The target is a YaaL family protein from Xylanivirga thermophila.

Target sequence: MQRSIASILNNIKDGFKLDIKDAGREEYDDETLDFLDEIKQAREEWIAAQNFFENATDPDLIDYAIYRIEATRRRYMYLIKQAKKADLEDKFILIQ

Starting binder sequence: SEAKEIVERMISLFEEVVESDDPETISEISQAFNNEYEELFWLVFESEDDEEDEEEEEEEEELLELAYKAWLMLLDVIKERRLRAAS

Predicted starting complex, target first:
Amino acid sequence: MQRSIASILNNIKDGFKLDIKDAGREEYDDETLDFLDEIKQAREEWIAAQNFFENATDPDLIDYAIYRIEATRRRYMYLIKQAKKADLEDKFILIQ
Amino acid sequence: SEAKEIVERMISLFEEVVESDDPETISEISQAFNNEYEELFWLVFESEDDEEDEEEEEEEEELLELAYKAWLMLLDVIKERRLRAAS
């Protein structure tokens, strides 16, 4: 479907520099926009974890930072996979 | 393949980190490595909807797994250097 999962994923990838709620309001209901915003937040947390690692010098904080990067990566990737599944496709399918 | 090109750039970045002593340079290279990993993730993930070539999909998924393991190794290298510099 043309404004389907593929369109949403492209918007998510390109829209990390834009506010997803403003960009997608006309085509998606509030639950979908909240989910897309959650994906954006998960990516920001992953980037923040990477930045924390860059500045960590205490051995315990370096170990913590590595675990934090992995945890945030897993959540980000999980949310992207959920966006692909049929539940979001059903919400995004326009009559075409 | 575009996935192979990304992994080749990531390997080159890893080698640059190994050869560098400058913390700022290491940080810049590490950030470039992270960006390439995210680009690879999206490339592989977007191609899963493409039904063209199962062998190519398997290769791309293997490359993503290899890149992730290399990323973990990079973090360990940086950690080891910081601990040695602190002694």

All structures and binding outcomes here are computer predictions, not measurements.

The first mutant swaps Y to Q at position 68 and K to R at position 79, in the binder's third helix. Y68 hydrogen-bonds to target E70 and touches R73, while K79 meets target I62 and forms a salt bridge with D63. Computed binding holds about level, so the starting design remains the reference, the best so far and the base for new swaps. Q68 keeps only target R73, while R79 preserves the bridge and adds target I66. Either both swaps matter little or their effects cancel.

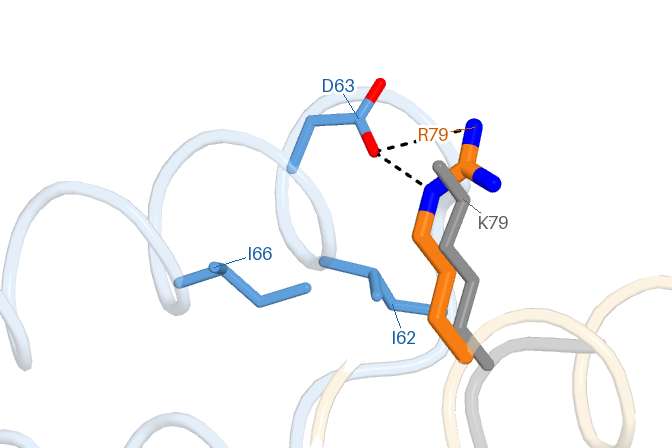
K to R at position 79, with the old side chain gray, the new one orange, and target I62, D63 and I66 blue. Only one of the repeated predictions is pictured each time, with dashes for its possible hydrogen bonds; a bond that most other predictions lack is treated as absent in the text.

Next come F to K at position 41, in the second helix, and E to L at position 48, in a loop. F41 rests against target M77 and I80, and E48 pairs with target K84. Computed binding goes down sharply. The mutant cannot be placed reliably on the target, so its contacts are unknown, though a charge on that nonpolar patch and a lost salt bridge are both plausible costs.

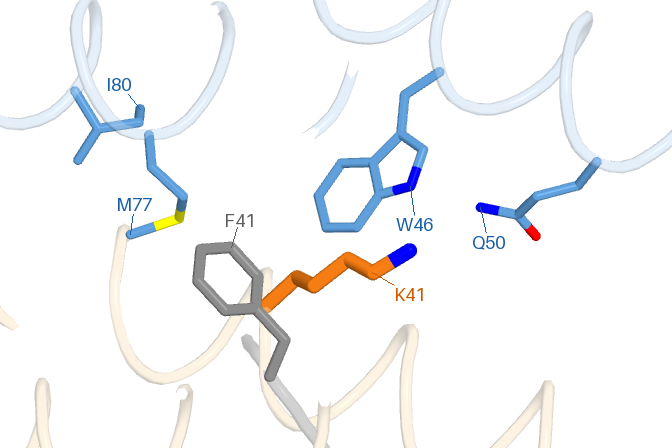
F to K at position 41, with target W46, Q50, M77 and I80.

In the third helix, R to D at position 82 joins L to M at position 83. R82 hydrogen-bonds to the target backbone at F53, E54 and A56, and L83 touches target P59. The mutant ranks worse. D82 reaches only target I62, and M83 has no lasting partner. Aspartate cannot donate hydrogen bonds to backbone carbonyls, which probably contributes.

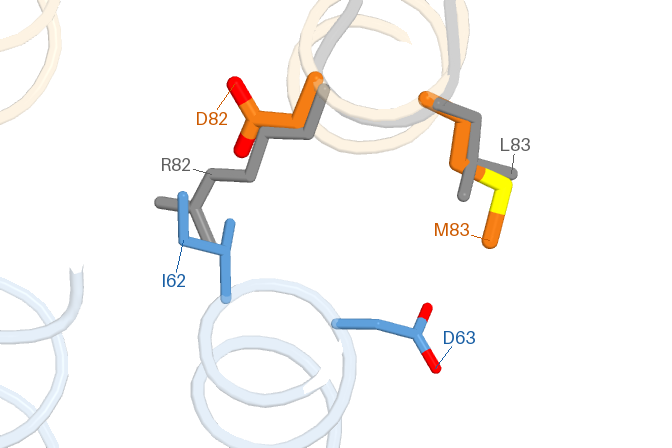
R to D at position 82 and L to M at position 83 near target I62 and D63, with the old binder overlaid on the new pose.

In the second helix, F to M at position 41 accompanies E to G at position 46. F41 lies on target M77 and I80, while E46 only grazes target N10 and K13. Computed binding goes up, and this mutant becomes the reference. M41 keeps both partners and adds target W46 and Y76, whereas G46 hardly reaches the target. Flexible methionine may fit this patch better than a rigid ring, although the two swaps cannot be separated.

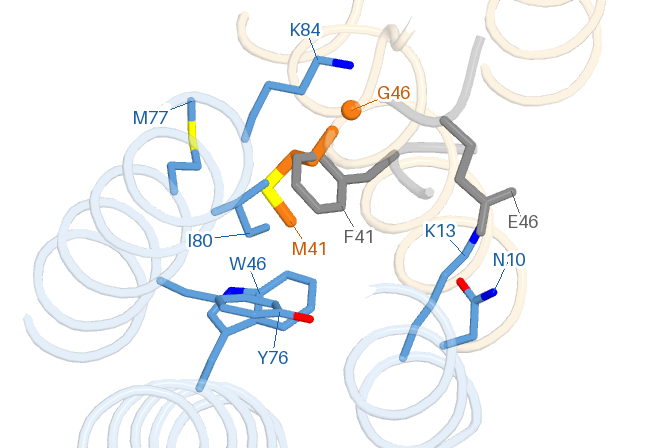
F to M at position 41 and E to G at position 46, with target residues including W46, Y76, M77 and I80.

Another mutant swaps S to E at loop position 47 and L to K at position 72 in the third helix. The old residues brush target K84 and E70, respectively. The ranking is about the same, and the reference stays. E47 finds no steady partner and K72 still only skims target E70, suggesting that charges add little without close pairing.

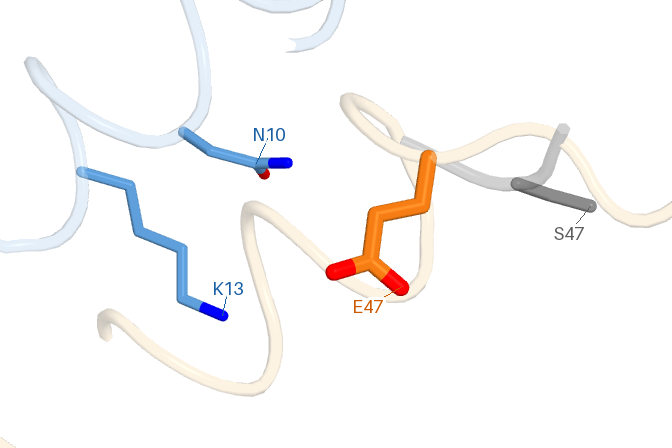
S to E at position 47, with target N10 and K13 and the old binder overlaid on the new pose.

D to N at loop position 50 is paired with I to W at position 78 in the third helix. D50 scarcely meets target L88, while I78 sits against target F53. This is expected to be a weaker binder. N50 has no lasting contact, W78 touches target F53 and E54, and binder Y68 loses target E70. The bulky ring may shift the helix.

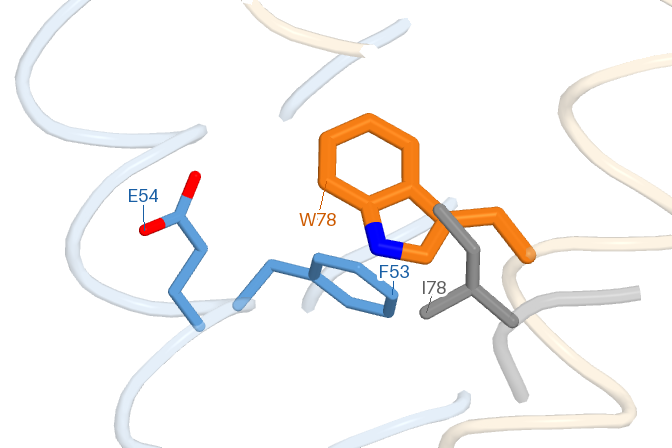
I to W at position 78, beside target F53 and E54.

The next swaps are E to R at position 38, in the second helix, and L to M at position 72. E38 forms a salt bridge with target R43, hydrogen-bonds to Y76 and leans on W46; L72 grazes target E70. The mutant ranks far worse. M72 stays peripheral, but R38 loses both polar bonds and puts a positive charge beside target R43, making repulsion a likely cause.

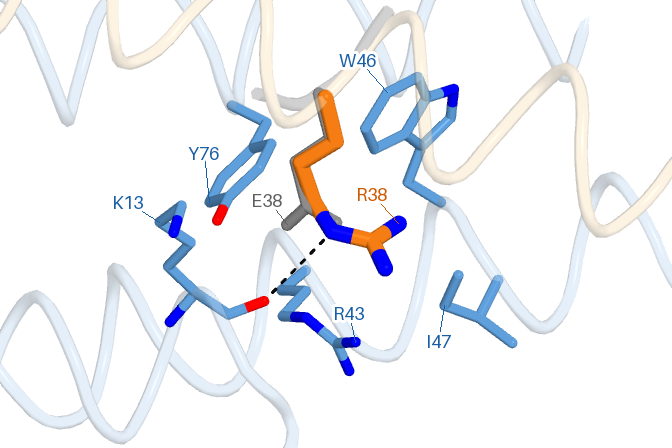
E to R at position 38, among target R43, W46 and Y76.

N to A at position 34, in the second helix, comes with R to K at position 82. N34 hydrogen-bonds to target Q50, and R82 to the target backbone at F53 and A56. The mutant ranks better and is the new reference. A34 makes only glancing contact, while K82 bonds to the backbone of target F53, E54 and A56 and also rests against F53. Lysine may suit this helix end better, though either swap could supply the gain.

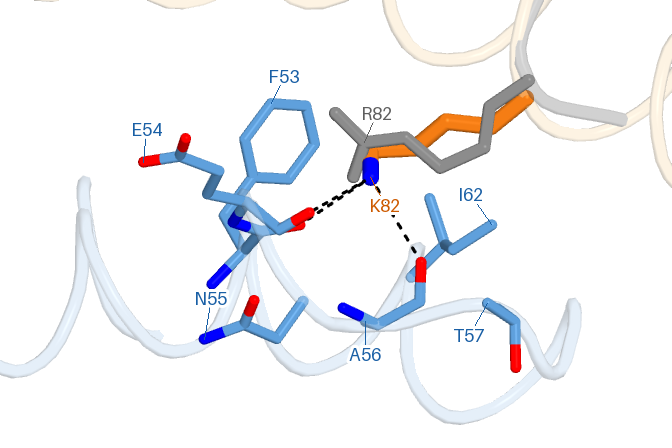
R to K at position 82, with target F53, E54, A56 and I62.

E to F at position 38 is now combined with M to I at position 41. E38 bonds to target R43 and Y76, and M41 nestles among target W46, Y76, M77 and I80. Computed binding goes down steeply. Both new residues keep the same neighbors, but F38 can form neither the salt bridge nor the hydrogen bond. A bulky ring may crowd those polar groups, and branched isoleucine may also fit less well.

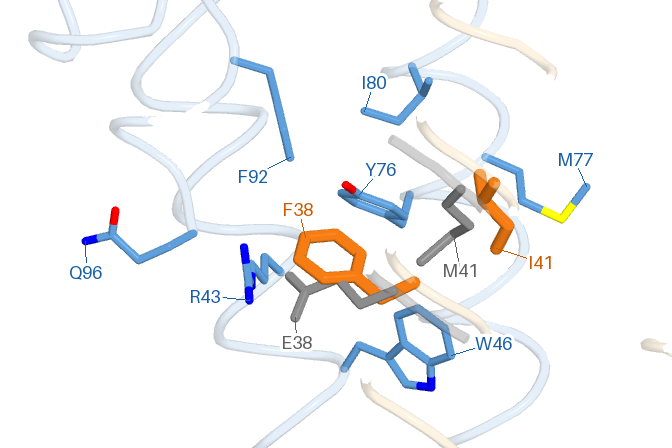
E to F at position 38 and M to I at position 41, with target R43, W46, Y76, M77 and I80.

The same sites then take E to R at position 38 and M to E at position 41, replacing the partner of target R43 and the cover over target M77 and I80. A much weaker binder is expected. R38 again approaches the like charge of target R43. E41 gains a salt bridge to target R73 but gives up W46, Y76 and I80. The new ion pair apparently cannot offset the repulsion and lost packing.

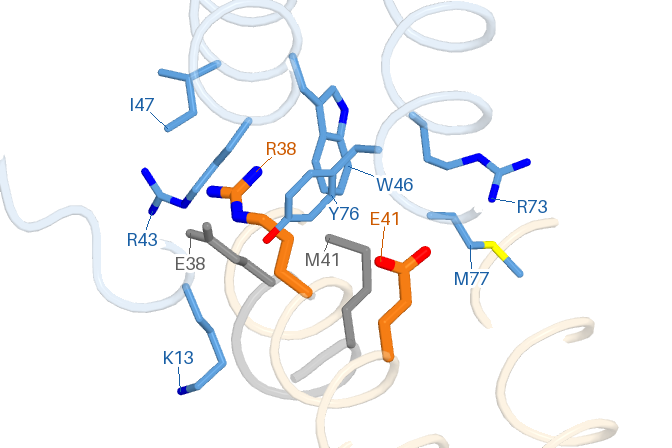
E to R at position 38 and M to E at position 41, with target R43, W46, R73 and M77.

Q to R at position 31, in the second helix, accompanies W to F at position 71, in the third. Q31 has no regular partner, whereas W71 spans target W46, Q50, I69 and R73. The mutant ranks worse. R31 hydrogen-bonds to target N51, but F71 retains only target W46 and I69, so the smaller ring probably covers too little surface.

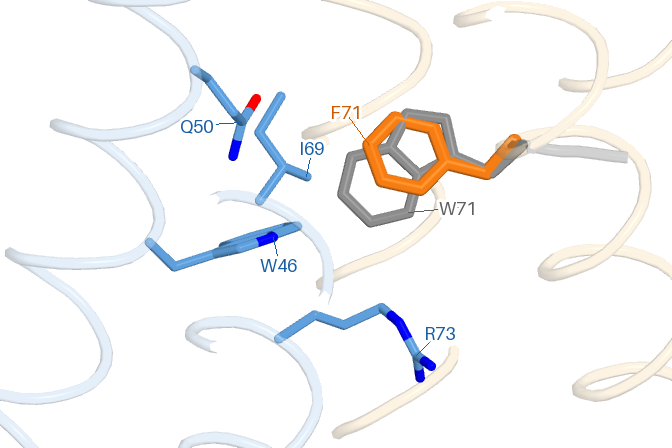
W to F at position 71, with target W46, Q50, I69 and R73.

Neighbors change together in E to A at position 38 and E to I at position 39. E38 bonds to target R43 and Y76, and E39 touches target K13. Computed binding is essentially unchanged, so the reference is kept. A38 makes only faint contact, I39 meets target I12, and binder W71 gains a hydrogen bond to target E70. The salt bridge thus seems dispensable here, perhaps because alanine neither crowds nor repels and the new contacts compensate.

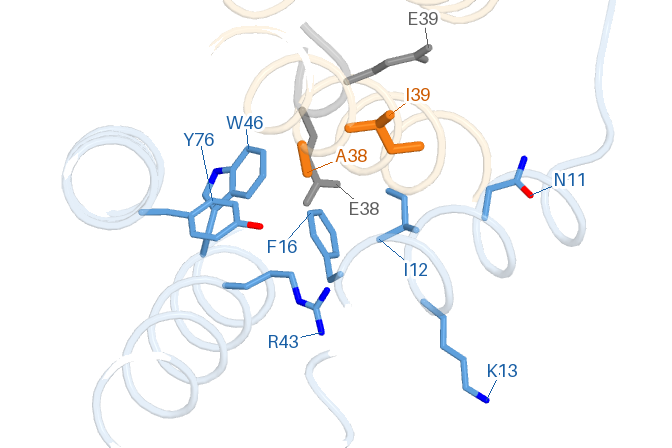
E to A at position 38 and E to I at position 39, with target I12, K13, R43 and Y76.

Y to K at position 68 is tried with K to F at position 82. Y68 hydrogen-bonds to target E70, and K82 to the target backbone at F53, E54 and A56. The result ranks far worse. K68 sits near positively charged target R74, while F82 touches target F53 and I62 without any backbone bonds. Repulsion and the missing donor may both contribute.

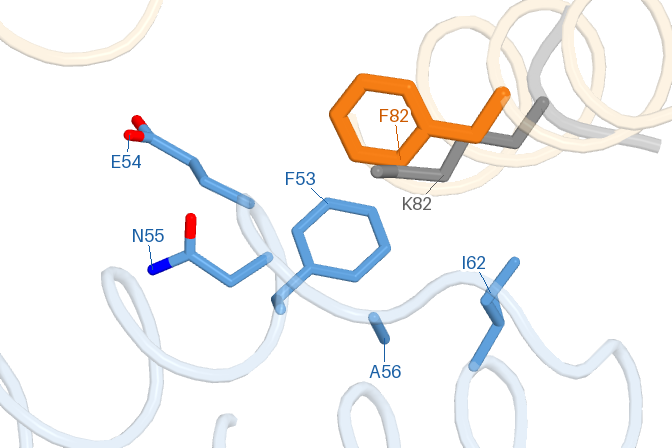
K to F at position 82, with target F53, E54, A56 and I62.

Two earlier swaps return together, Q to R at position 31 and K to R at position 79. Q31 lacks a steady contact, while K79 pairs with target D63 and lies along I62 and I66. This is expected to be a stronger binder and becomes the reference. R79 keeps the same partners and R31 only brushes target E54, while the hydrogen bond to target E70 passes from binder Y68 to W71. These contacts do not clearly explain the gain.

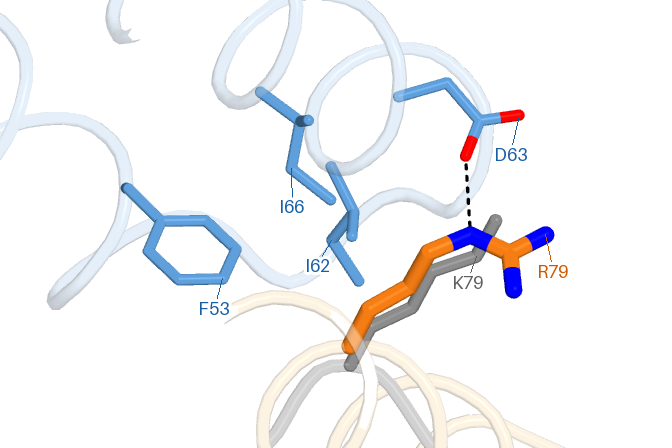
K to R at position 79, with target F53, I62, D63 and I66.

E to F at position 38 is next paired with I to V at position 78. E38 bonds to target R43 and Y76, and I78 touches target F53. Computed binding goes down by a wide margin. V78 still reaches target F53, but F38 lacks the polar bonds and binder M41 loses target R73 and I80. Since alanine was tolerated at position 38, the ring's bulk is a reasonable suspect.

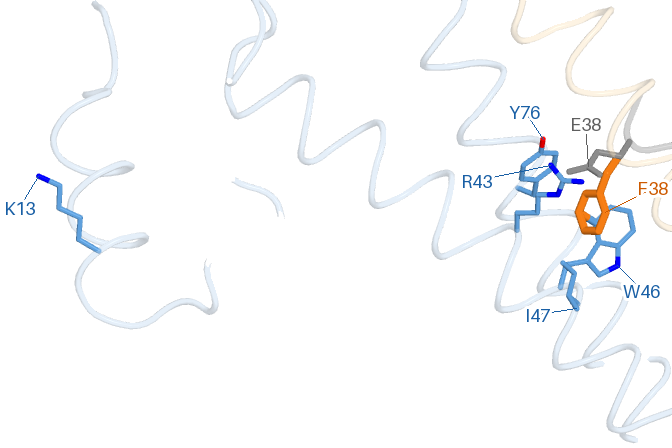
E to F at position 38, among target R43, W46 and Y76.

E to M at loop position 48 joins L to Y at position 75 in the third helix. E48 lies near the like charge of target D87, and L75 fits against target F53, I69 and E70. The mutant ranks much worse. M48 keeps target D87 and adds a backbone hydrogen bond with K91, while Y75 loses target E70 and binder F45 loses target I80. Tyrosine may be too large here, outweighing any relief from repulsion.

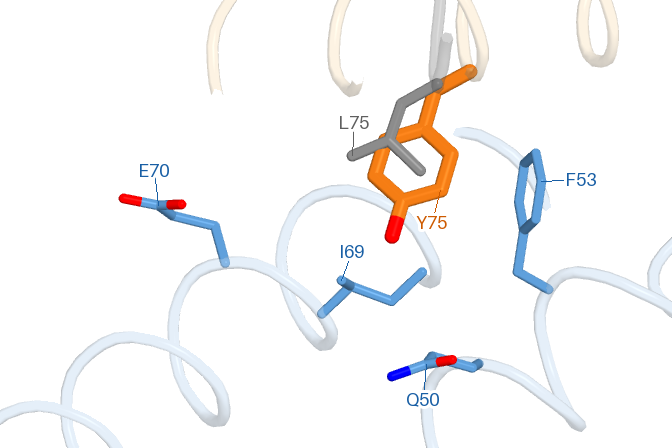
L to Y at position 75, with target Q50, F53, I69 and E70.

Y to L at position 37, in the second helix, and Y to K at position 68 replace rings that both lie against target R73. Computed binding goes down. L37 only skims target W46 and R73, while K68 touches target M77 and brings its charge close to R73. That arginine seems to prefer aromatic neighbors to another cation.

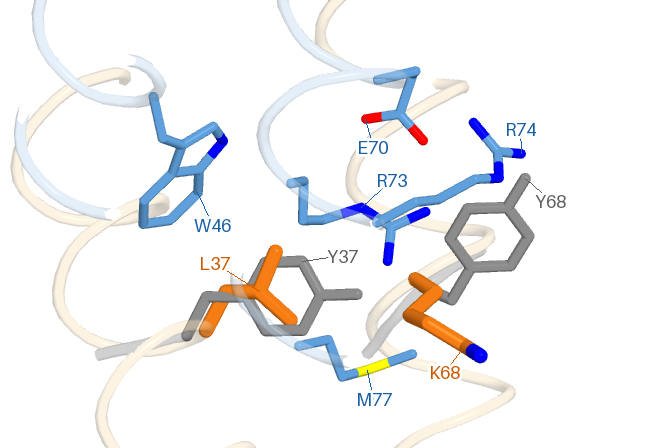
Y to L at position 37 and Y to K at position 68, with target W46, R73 and M77.

The best design overall ranks far better than the start. It carries Q to R at position 31, N to A at 34, F to M at 41, E to G at 46, K to R at 79 and R to K at 82.

Final binder sequence: SEAKEIVERMISLFEEVVESDDPETISEISRAFANEYEELMWLVFGSEDDEEDEEEEEEEEELLELAYKAWLMLLDVIRERKLRAAS

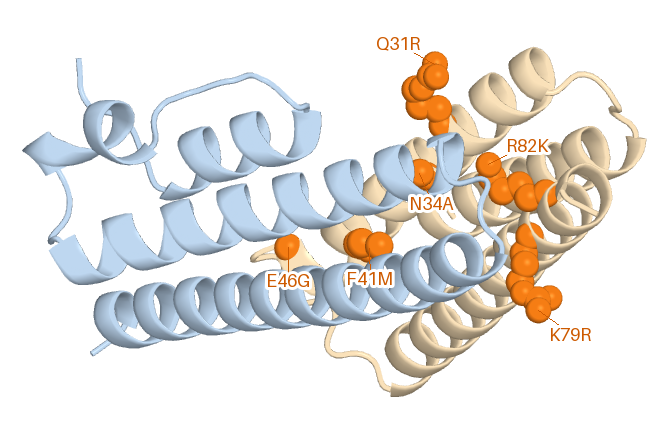
The final complex, with the target pale blue, the binder pale orange and side chains that differ from the start as orange spheres.

For this target, the predictions favor a nonpolar face on the binder's second and third helices, though paired swaps leave individual preferences tentative. Flexible methionine at 41 covers target W46, Y76, M77 and I80, supported by binder W42 and F45. Aromatic residues at 37, 68 and 71 surround target R73, with tryptophan preferred at 71, and medium aliphatic side chains at 75 and 78 meet target F53.

Around that face, they favor a positive residue at 79 for target D63, a donor such as lysine at 82 for the target backbone, and glutamate at 38 for target R43, although alanine can be tolerated there. They disfavor positive charge at 38 or 68, either charge at 41, bulky rings at 38, 75 or 78, and side chains at 82 that cannot donate a hydrogen bond.